Antibody Fv variants against a Chloroflexota DUF6504 domain-containing protein

The target, a DUF6504 domain-containing protein from Chloroflexota, had this sequence: MSEVRVHCAGGAEYPQQPRVFEWLGARYSVAQVLHEWRLPDGIGYRVSTADGAQYELVYRPAREVWEVHALVD

The starting Fv, comprising heavy-chain and light-chain variable domains, had this sequence: VH: EVQLVQSGAEVKKPGSSVKVSCKASGGSFSGSVISWVRQAPGQGLEWMGVIDILNDFINYAQKFQGRVTITADESTSTAYMELSSLRSEDTAVYYCARRSFGEGFRTSWGQGTLVTVSS VL: NFMLTQPHSVSESPGKTVTISCTRSSGNIGNAYVQWYQQRPGSAPTTVIYEDNERPSGVPDRFSGSIDSSSNSASLTISGLKTEDEADYYCQSVDSVRNVAVFGGGTKLTVL

The predicted pose of the binder on its target:
């Protein structure tokens, strides 16, 4: 069970266009989805937040979980 | 029901290190976020650092950067905090706290581990 | 980092209502969830409010949490005050830029 929650656009049954994610007790508003890609076992999004930080959000459909990685630099 | 059981009290000399353990039961350990918080006698709570096990993320309060190491062993469902170069002002009760982010999850606190640093 | 400022102490009579404030010094209080912890003397903290206003199972509904964006603060309200509520109370939030937790200084609640 992941400590990450992602809220996506619209009422789609399937994750699309992250808008907000919550991680480590903080709320992050997605300012821009910079990149989207497919993985063998998921879908990835590179996003920026209002403070300019970047994150990779990865959805794993088999387990219905999101992962997050803060991008350094 | 989530429970956290910490290792016993320790008496340490200045300049040494201490490693406190925090064994979790209940819930998914690999999906947990575990924080370490200390409390000096008569003082408030002071955050030391965090490990997000699933996302392989570790972060420390700047005050402890370079002296604290937080790790986890998923096979034993145990988190560890090691504080090096101990001084008398490190005398405190050290707590682990396990948080689940989002709805339906509750933060659980360990019972605390007293570390006394004296010569 | 920002600071969370709490009153050092508050007191009130049994049966009355007390509110403990938690004011964030910079950045928006709404950028992160606020947690509230109760600590009785000699005991580990326990969570009484999480995610701003949610109660864990077993916490009486006379405990409530709220956020006030205009004053950039969170509040813990305890109604129907009981002598067993006498404890230290801490708020906690997160600095999302640095990914660190921040505790308030704590408030000693005395029930007279």
């Amino acid at each position: 069970m992941s400590e990450v929650r992602v809220h996506c656009a619209g009422g789609a049954e399937y994750p699309q266009q992250p808008r907000v994610f919550e991680w480590l007790g903080a709320r992050y508003s997605v300012a821009q989805v910079l990149h989207e890609w497919r993985l063998p076992d998921g879908i990835g999004y590179r996003v920026s937040t209002a403070d300019g930080a970047q994150y990779e959000l990865v959805y794993r459909p088999a387990r219905e979980v999101w992962e997050v990685h803060a991008l350094v630099d | 029901e989530v429970q956290l059981v910490q290792s016993g009290a320790e008496v340490k000399k200045p300049g040494s290190s201490v490693k406190v353990s925090c064994k979790a039961s209940g819930g998914s350990f690999s999906g947990s976020v575990i924080s370490w918080v200390r409390q000096a006698p008569g003082q408030g709570l002071e955050w030391m650092g965090v490990i997000d096990i699933l996302n392989d993320f570790i972060n420390y309060a700047q005050k402890f950067q370079g002296r604290v190491t937080i790790t986890a062993d998923e096979s034993t469902s145990t988190a560890y905090m090691e504080l090096s170069s101990l001084r008398s002002e490190d005398t405190a009760v050290y707590y682990c706290a396990r948080r689940s982010f989002g709805e339906g999850f509750r933060t659980s606190w360990g019972q605390g581990t007293l570390v006394t640093v004296s010569s | 980092n920002f600071m969370l400022t709490q009153p050092h102490s508050v007191s009130e009579s049994p049966g009355k209502t007390v509110t403990i404030s938690c004011t964030r010094s910079s950045g928006n209080i709404g950028n992160a969830y606020v947690q509230w912890y109760q600590q009785r003397p000699g005991s580990a903290p326990t969570t009484v409010i999480y995610e701003d206003n949610e109660r864990p199972s077993g916490v009486p509904d006379r405990f409530s949490g709220s956020i006030d964006s205009s004053s950039n603060s969170a509040s813990l309200t305890i109604s129907g005050l009981k002598t067993e509520d006498e404890a230290d109370y801490y708020c906690q939030s997160v600095d999302s830029v640095r990914n660190v937790a921040v505790f308030g200084g704590g408030t000693k609640l005395t029930v007279l």

The site centered on target residues E22 to Y28, two strand segments joined by a turn at L24 and G25. The light chain lay along this stretch, while the heavy chain met target W23, L24, V68 and the N-terminal residues. Numbering runs sequentially along each chain and follows no antibody scheme. All structures and effects on binding were computed from a model's assessment of the interface, and none was measured.

The first variant combined heavy-chain F101→N with light-chain G30→Y and Y33→R. F101 had rested on target E3 and R5, the G30 backbone had bonded to target R27, and Y33 had lain against target E22, G25 and R27, hydrogen-bonding to E22 and the G25 backbone. In silico, affinity was on par with the starting design, which remained the parent sequence. N101 shifted to target M1 and S2, and Y30 added packing on target R27. R33 formed a salt bridge with target E22 but sat near the positive R5 and R27, so gains and costs may have cancelled.

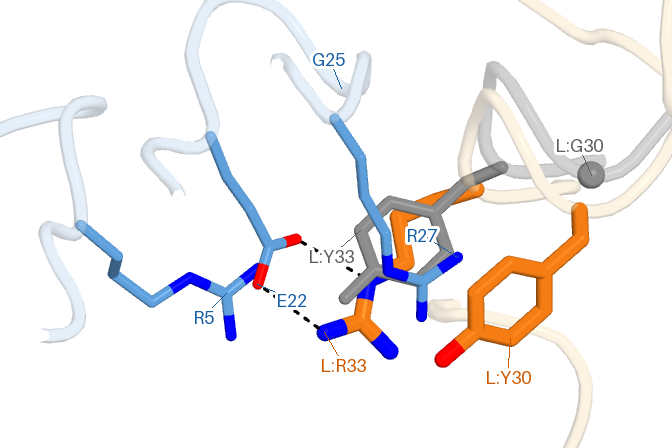
Light-chain Y33→R and G30→Y are shown with target R5, E22, G25 and R27, with old side chains in gray, new ones in orange and target residues in blue. Each close-up shows one of several predicted models, with close polar atoms joined by dashes; the text counts only contacts that most of the models share.

Heavy-chain L54→F was paired with light-chain S96→Q. L54 had only grazed target S2, while S96 had met target Y28 through packing and a backbone hydrogen bond. The predicted outcome for binding was an improvement, and this variant became the parent sequence. F54 settled against target S2 and E67, and Q96 added a hydrogen bond to the target R27 backbone. Both larger side chains plausibly reached more of the surface, though their contributions were not separated.

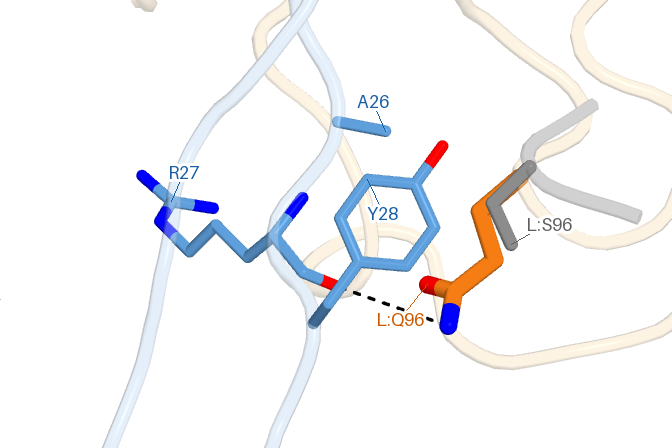
Light-chain S96→Q is shown with target A26, R27 and Y28.

Heavy-chain V33→L enlarged a CDR-H1 residue that touched target E3 and L24. Under this substitution, computed affinity held steady, and the parent sequence was kept. Leucine touched the same residues, suggesting that the extra carbon found little more to cover.

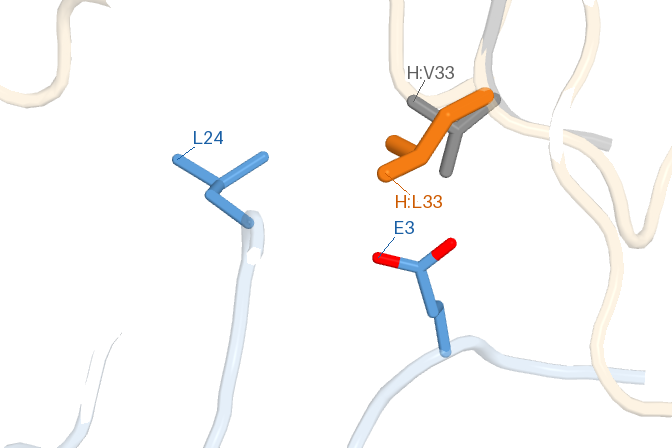
Heavy-chain V33→L is shown with target E3 and L24.

Light-chain N31→S altered a CDR-L1 residue bonded backbone to backbone with target R27. It yielded a binder expected to grip the target about as firmly as the parent sequence, and was not adopted. Serine kept the bond, as might be expected of a contact that used no side-chain atoms.

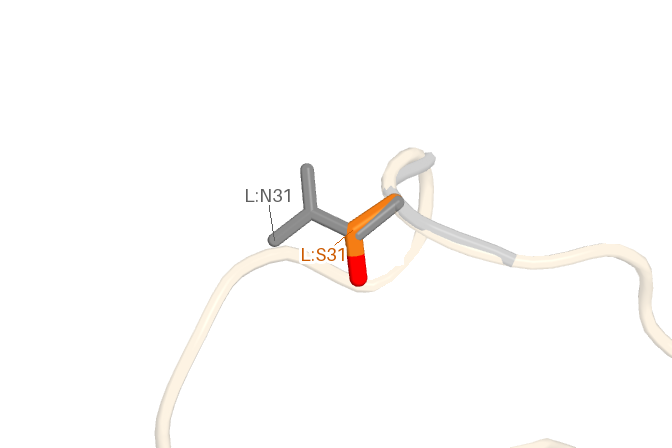
Light-chain N31→S is shown, with no target residue near enough to draw.

Light-chain N31→D and Q96→S were tried together. Both old residues had bonded to the target R27 backbone, and Q96 had also engaged target Y28. Modelled affinity was level with that of the parent sequence, which stayed in place. D31 preserved its backbone bond, while S96 retained only packing on target Y28. The glutamine therefore looked dispensable, hinting that heavy-chain F54 had mattered more in the earlier gain.

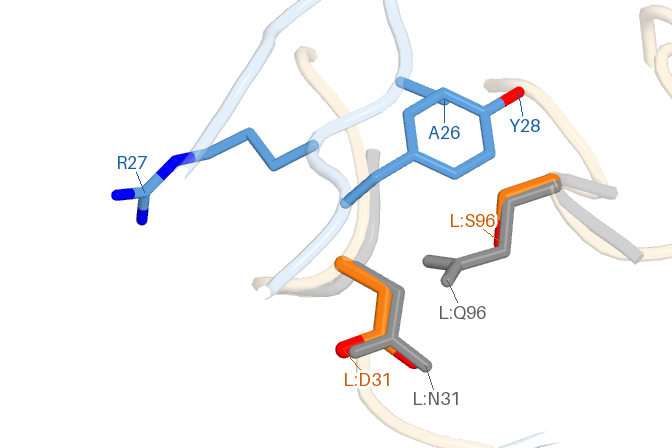
Light-chain Q96→S and N31→D are shown with target A26, R27 and Y28.

Light-chain N99→K replaced a CDR-L3 residue that hydrogen-bonded to target Y28. The predicted result was stronger binding, and the substitution entered the parent sequence. Lysine gave up that bond to lie against target W23 and Y55 and hydrogen-bond to Y55. Its long aliphatic stem probably suited the aromatic rings while delivering a polar tip to the tyrosine. Because it was made alone, this substitution could be credited with the gain.

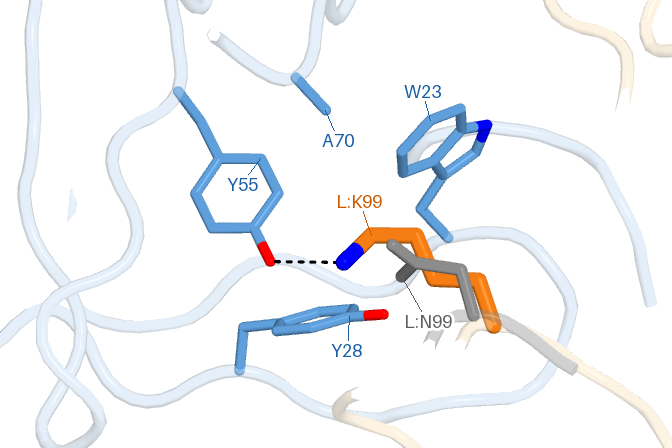
Light-chain N99→K is shown with target W23, Y28, Y55 and A70.

Heavy-chain F54→E came with light-chain E51→Y and Q96→W. In the parent sequence, F54 lay on target V65 and E67, E51 formed a salt bridge with target R5, and Q96 contacted target A26 through Y28. Predicted affinity went down sharply, and the variant was dropped. It could not be placed reliably on the target, so its contacts were unknown. A carboxylate near target E67, loss of the salt bridge and crowding by tryptophan were all possible causes.

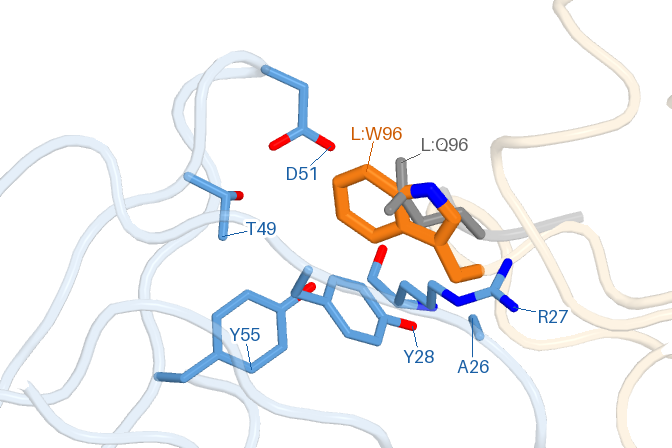
Light-chain Q96→W is laid onto the parent sequence's pose, with target A26, R27, Y28, T49, D51 and Y55.

Another variant joined heavy-chain F54→Y to light-chain Y33→I and E51→L. F54 had touched target V65 and E67, Y33 had covered target E22, G25 and R27, and E51 had paired with target R5. This binder was predicted to grip far less firmly than the parent sequence and was set aside. Y54 gained a hydrogen bond to target E67, but I33 lost the bond to target E22 and the packing on R27, and L51 scarcely reached the target. The lost light-chain polar contacts seemed the likelier cause, although no substitution was isolated.

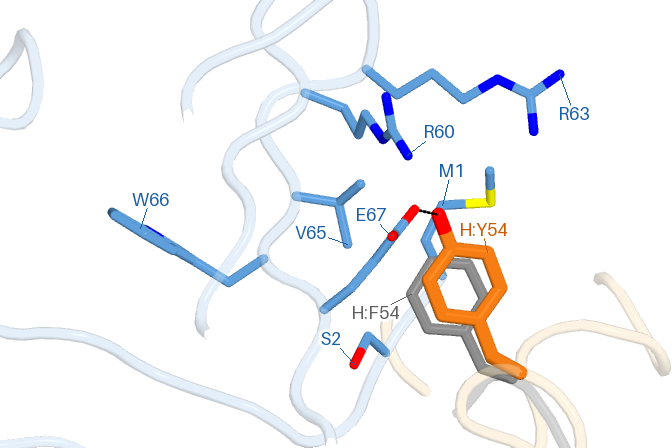
Heavy-chain F54→Y is shown with nearby target residues, including S2, V65 and E67.

Light-chain A101→G trimmed a CDR-L3 residue that had no lasting contact with the target. In silico, affinity was comparable to that of the parent sequence, which was retained. Glycine likewise stayed out of contact. A salt bridge appeared between heavy-chain R99 and target E3, with no evident benefit.

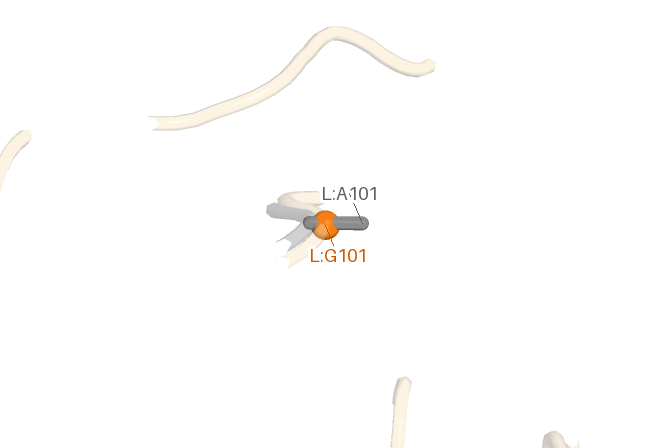
Light-chain A101→G is shown, with no target residue near enough to draw.

Heavy-chain V33→G, F54→K and N55→Q were made together. V33 had leaned on target L24 and F54 on target V65 and E67, while N55 had packed against target V68 and bonded to its backbone. The computed outcome was a decline in binding, so the parent sequence stood. G33 made a backbone bond to target E3, K54 merely brushed target H69, and Q55 spread over target V4, W23 and V68 with a backbone bond to H69. These contacts apparently did not make up for the lost hydrophobic packing and the bond to V68.

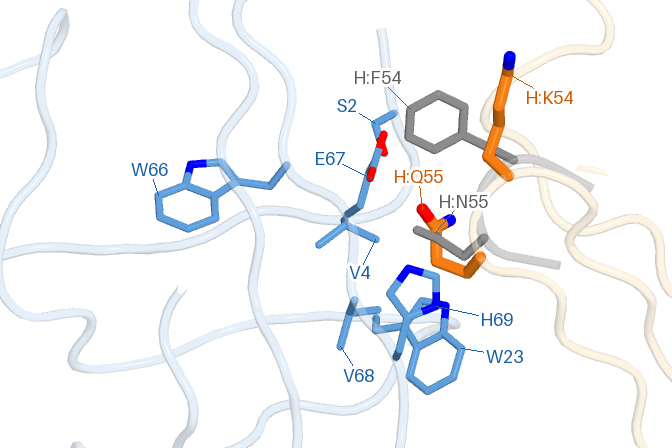
Heavy-chain N55→Q and F54→K are shown with target residues including V4, W23, E67, V68 and H69.

Heavy-chain R99→I and F105→M both fell in CDR-H3. R99 had no persistent contact in the parent sequence's model, and F105 only skimmed target E3 and R5. Under these substitutions, predicted affinity held steady, and neither was kept. I99 hardly reached target E3 and M105 made no stable contact, suggesting that both positions were peripheral.

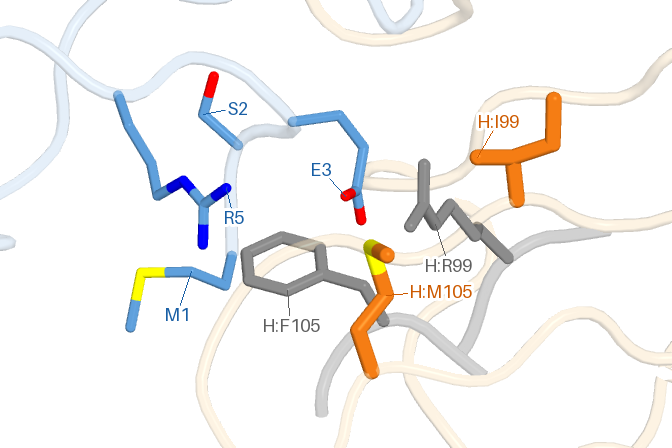
Heavy-chain R99→I and F105→M are shown with target M1, S2, E3 and R5.

Light-chain A32→Y and D52→E changed an alanine resting on target A26 and an aspartate paired with target R27. They yielded a binder modelled to hold the target much less firmly, and were not carried forward. E52 kept the salt bridge, but Y32 left target A26 and only grazed G25. Heavy-chain packing on target L24 and V65 also diminished. A bulky ring in a close-fitting spot may have shifted the Fv, though the longer acid could have contributed.

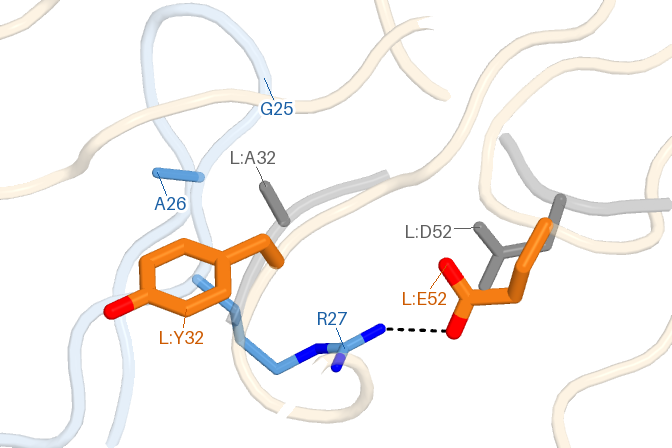
Light-chain A32→Y and D52→E are shown with target G25, A26 and R27.

Light-chain E51→R reversed the charge of the CDR-L2 residue paired with target R5. In silico, affinity declined relative to the parent sequence, and glutamate was retained. Arginine found a salt bridge with target E22 but put its positive charge beside R5. Exchanging attraction for repulsion there probably cost more than the new pairing returned.

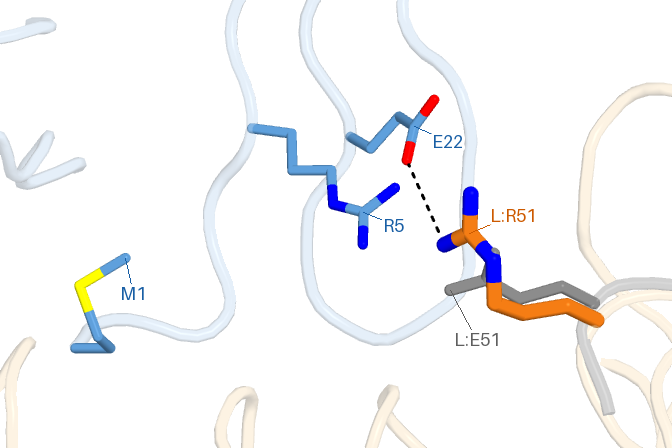
Light-chain E51→R is shown with target M1, R5 and E22.

Heavy-chain F54→E and F57→W were combined with light-chain Y33→E. F54 had contacted target V65 and E67, F57 target W23 and L24, and Y33 target E22, G25 and R27. The predicted outcome was a large loss of binding, leaving the parent sequence unchanged. No dependable bound arrangement emerged from which to read contacts. Replacing aromatic rings with acids near target E67 and E22 could have been repulsive, and the larger tryptophan might have fitted poorly.

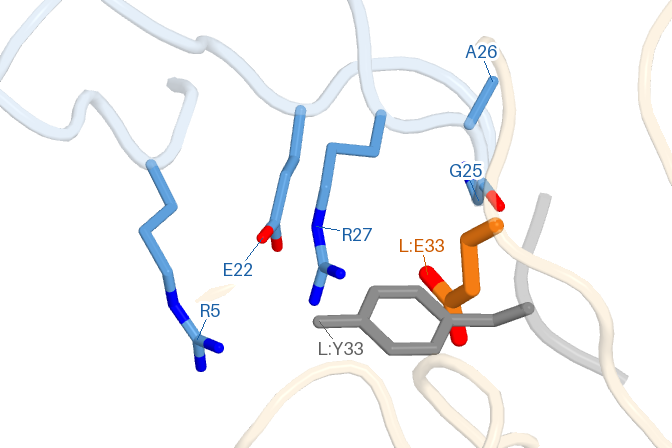
Light-chain Y33→E is shown with target R5, E22, G25, A26 and R27.

Heavy-chain G31→N accompanied light-chain Q96→G and A101→G. Of the old residues, only Q96 had consistently touched the target, at A26 through Y28. Computed affinity went up, and this variant became the parent sequence. Heavy-chain N31 lightly touched target M1 and R63, G96 kept just the backbone bond to target Y28, and G101 remained out of contact. Elsewhere, heavy-chain D52 gained packing on target L24 and heavy-chain R99 paired with target E3. The contacts did not clearly explain the gain. The glycines may have let CDR-L3 settle differently, although A101→G had been neutral alone.

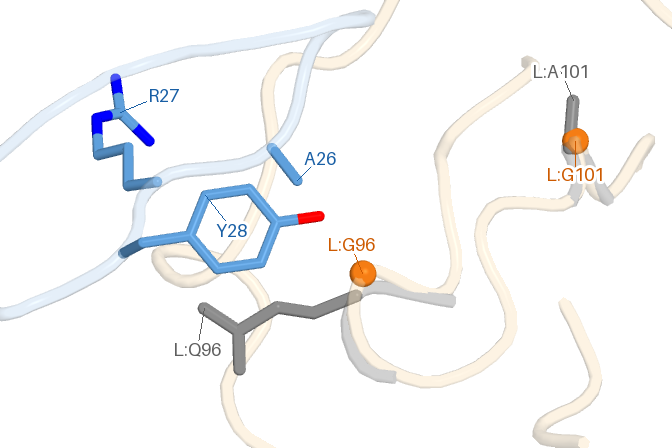
Light-chain Q96→G and A101→G are shown with target A26, R27 and Y28.

Heavy-chain N55→R and light-chain G96→I replaced residues hydrogen-bonded to target V68 and Y28, respectively. The resulting binder was expected to grip far less firmly than the parent sequence and was discarded. R55 left target V68 for S2, V4, W23 and the W66 backbone, while neighboring heavy-chain F54 lost target E67. I96 packed against target A26 and Y28 without the backbone bond. Either larger residue may have displaced its loop from a better fit.

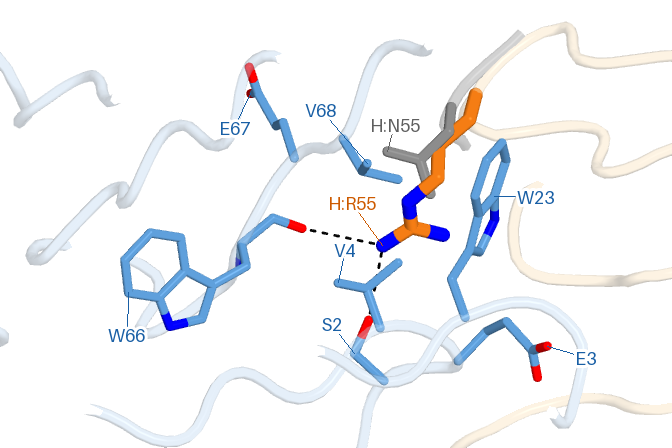
Heavy-chain N55→R is shown with target residues including S2, V4, W23, W66 and V68.

Heavy-chain R99→K exchanged the basic residue now paired with target E3 for another. Modelled affinity was on par with the parent sequence, which was kept. Lysine formed the same salt bridge, consistent with a tolerant position.

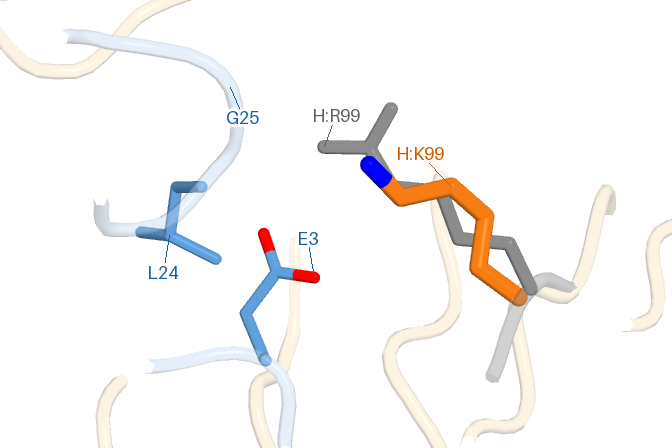
Heavy-chain R99→K is shown with target E3, L24 and G25.

The best design overall carried heavy-chain G31→N and L54→F with light-chain S96→G, N99→K and A101→G. It was predicted to bind far better than the starting Fv, and its interface was modelled with confidence.

Its sequence was: VH: EVQLVQSGAEVKKPGSSVKVSCKASGGSFSNSVISWVRQAPGQGLEWMGVIDIFNDFINYAQKFQGRVTITADESTSTAYMELSSLRSEDTAVYYCARRSFGEGFRTSWGQGTLVTVSS VL: NFMLTQPHSVSESPGKTVTISCTRSSGNIGNAYVQWYQQRPGSAPTTVIYEDNERPSGVPDRFSGSIDSSSNSASLTISGLKTEDEADYYCQSVDGVRKVGVFGGGTKLTVL

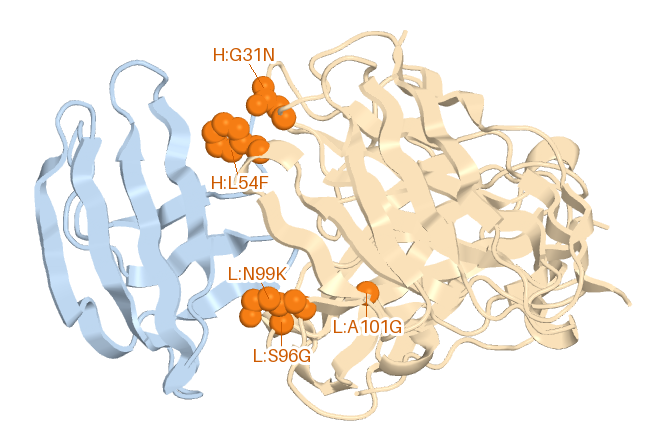
The whole final complex is shown with the target in pale blue, the binder in pale orange and side chains that differ from the start as orange spheres.

The predictions favored a light chain fitted closely along target G25 to Y28, held by backbone hydrogen bonds from light-chain positions 30, 31, 33 and 96. Around these, they favored acidic light-chain E51 and D52 opposite target R5 and R27, a small light-chain A32 against target A26, and a residue at light-chain 33 able to bond to target E22, as tyrosine did. Light-chain K99, reaching target W23 and Y55, was the only gain traced to a single substitution. In the heavy chain, the favored arrangement placed F54 against target S2 and E67, N55 at the target V68 backbone, and hydrophobic V33 and F57 around target L24, with D52 hydrogen-bonded to target W23.

The predictions most directly disfavored arginine at light-chain 51, beside target R5. Charged residues at heavy-chain 54, longer ones at heavy-chain 55, isoleucine or glutamate at light-chain 33, and aromatic or branched bulk at light-chain 32 or 96 appeared only in poorer variants, though always alongside other substitutions. Light-chain 31 and heavy-chain 99 and 105 tolerated the changes tried. Overall, the predictions favored preserving the close backbone fit and matched charges over adding contacts for their own sake.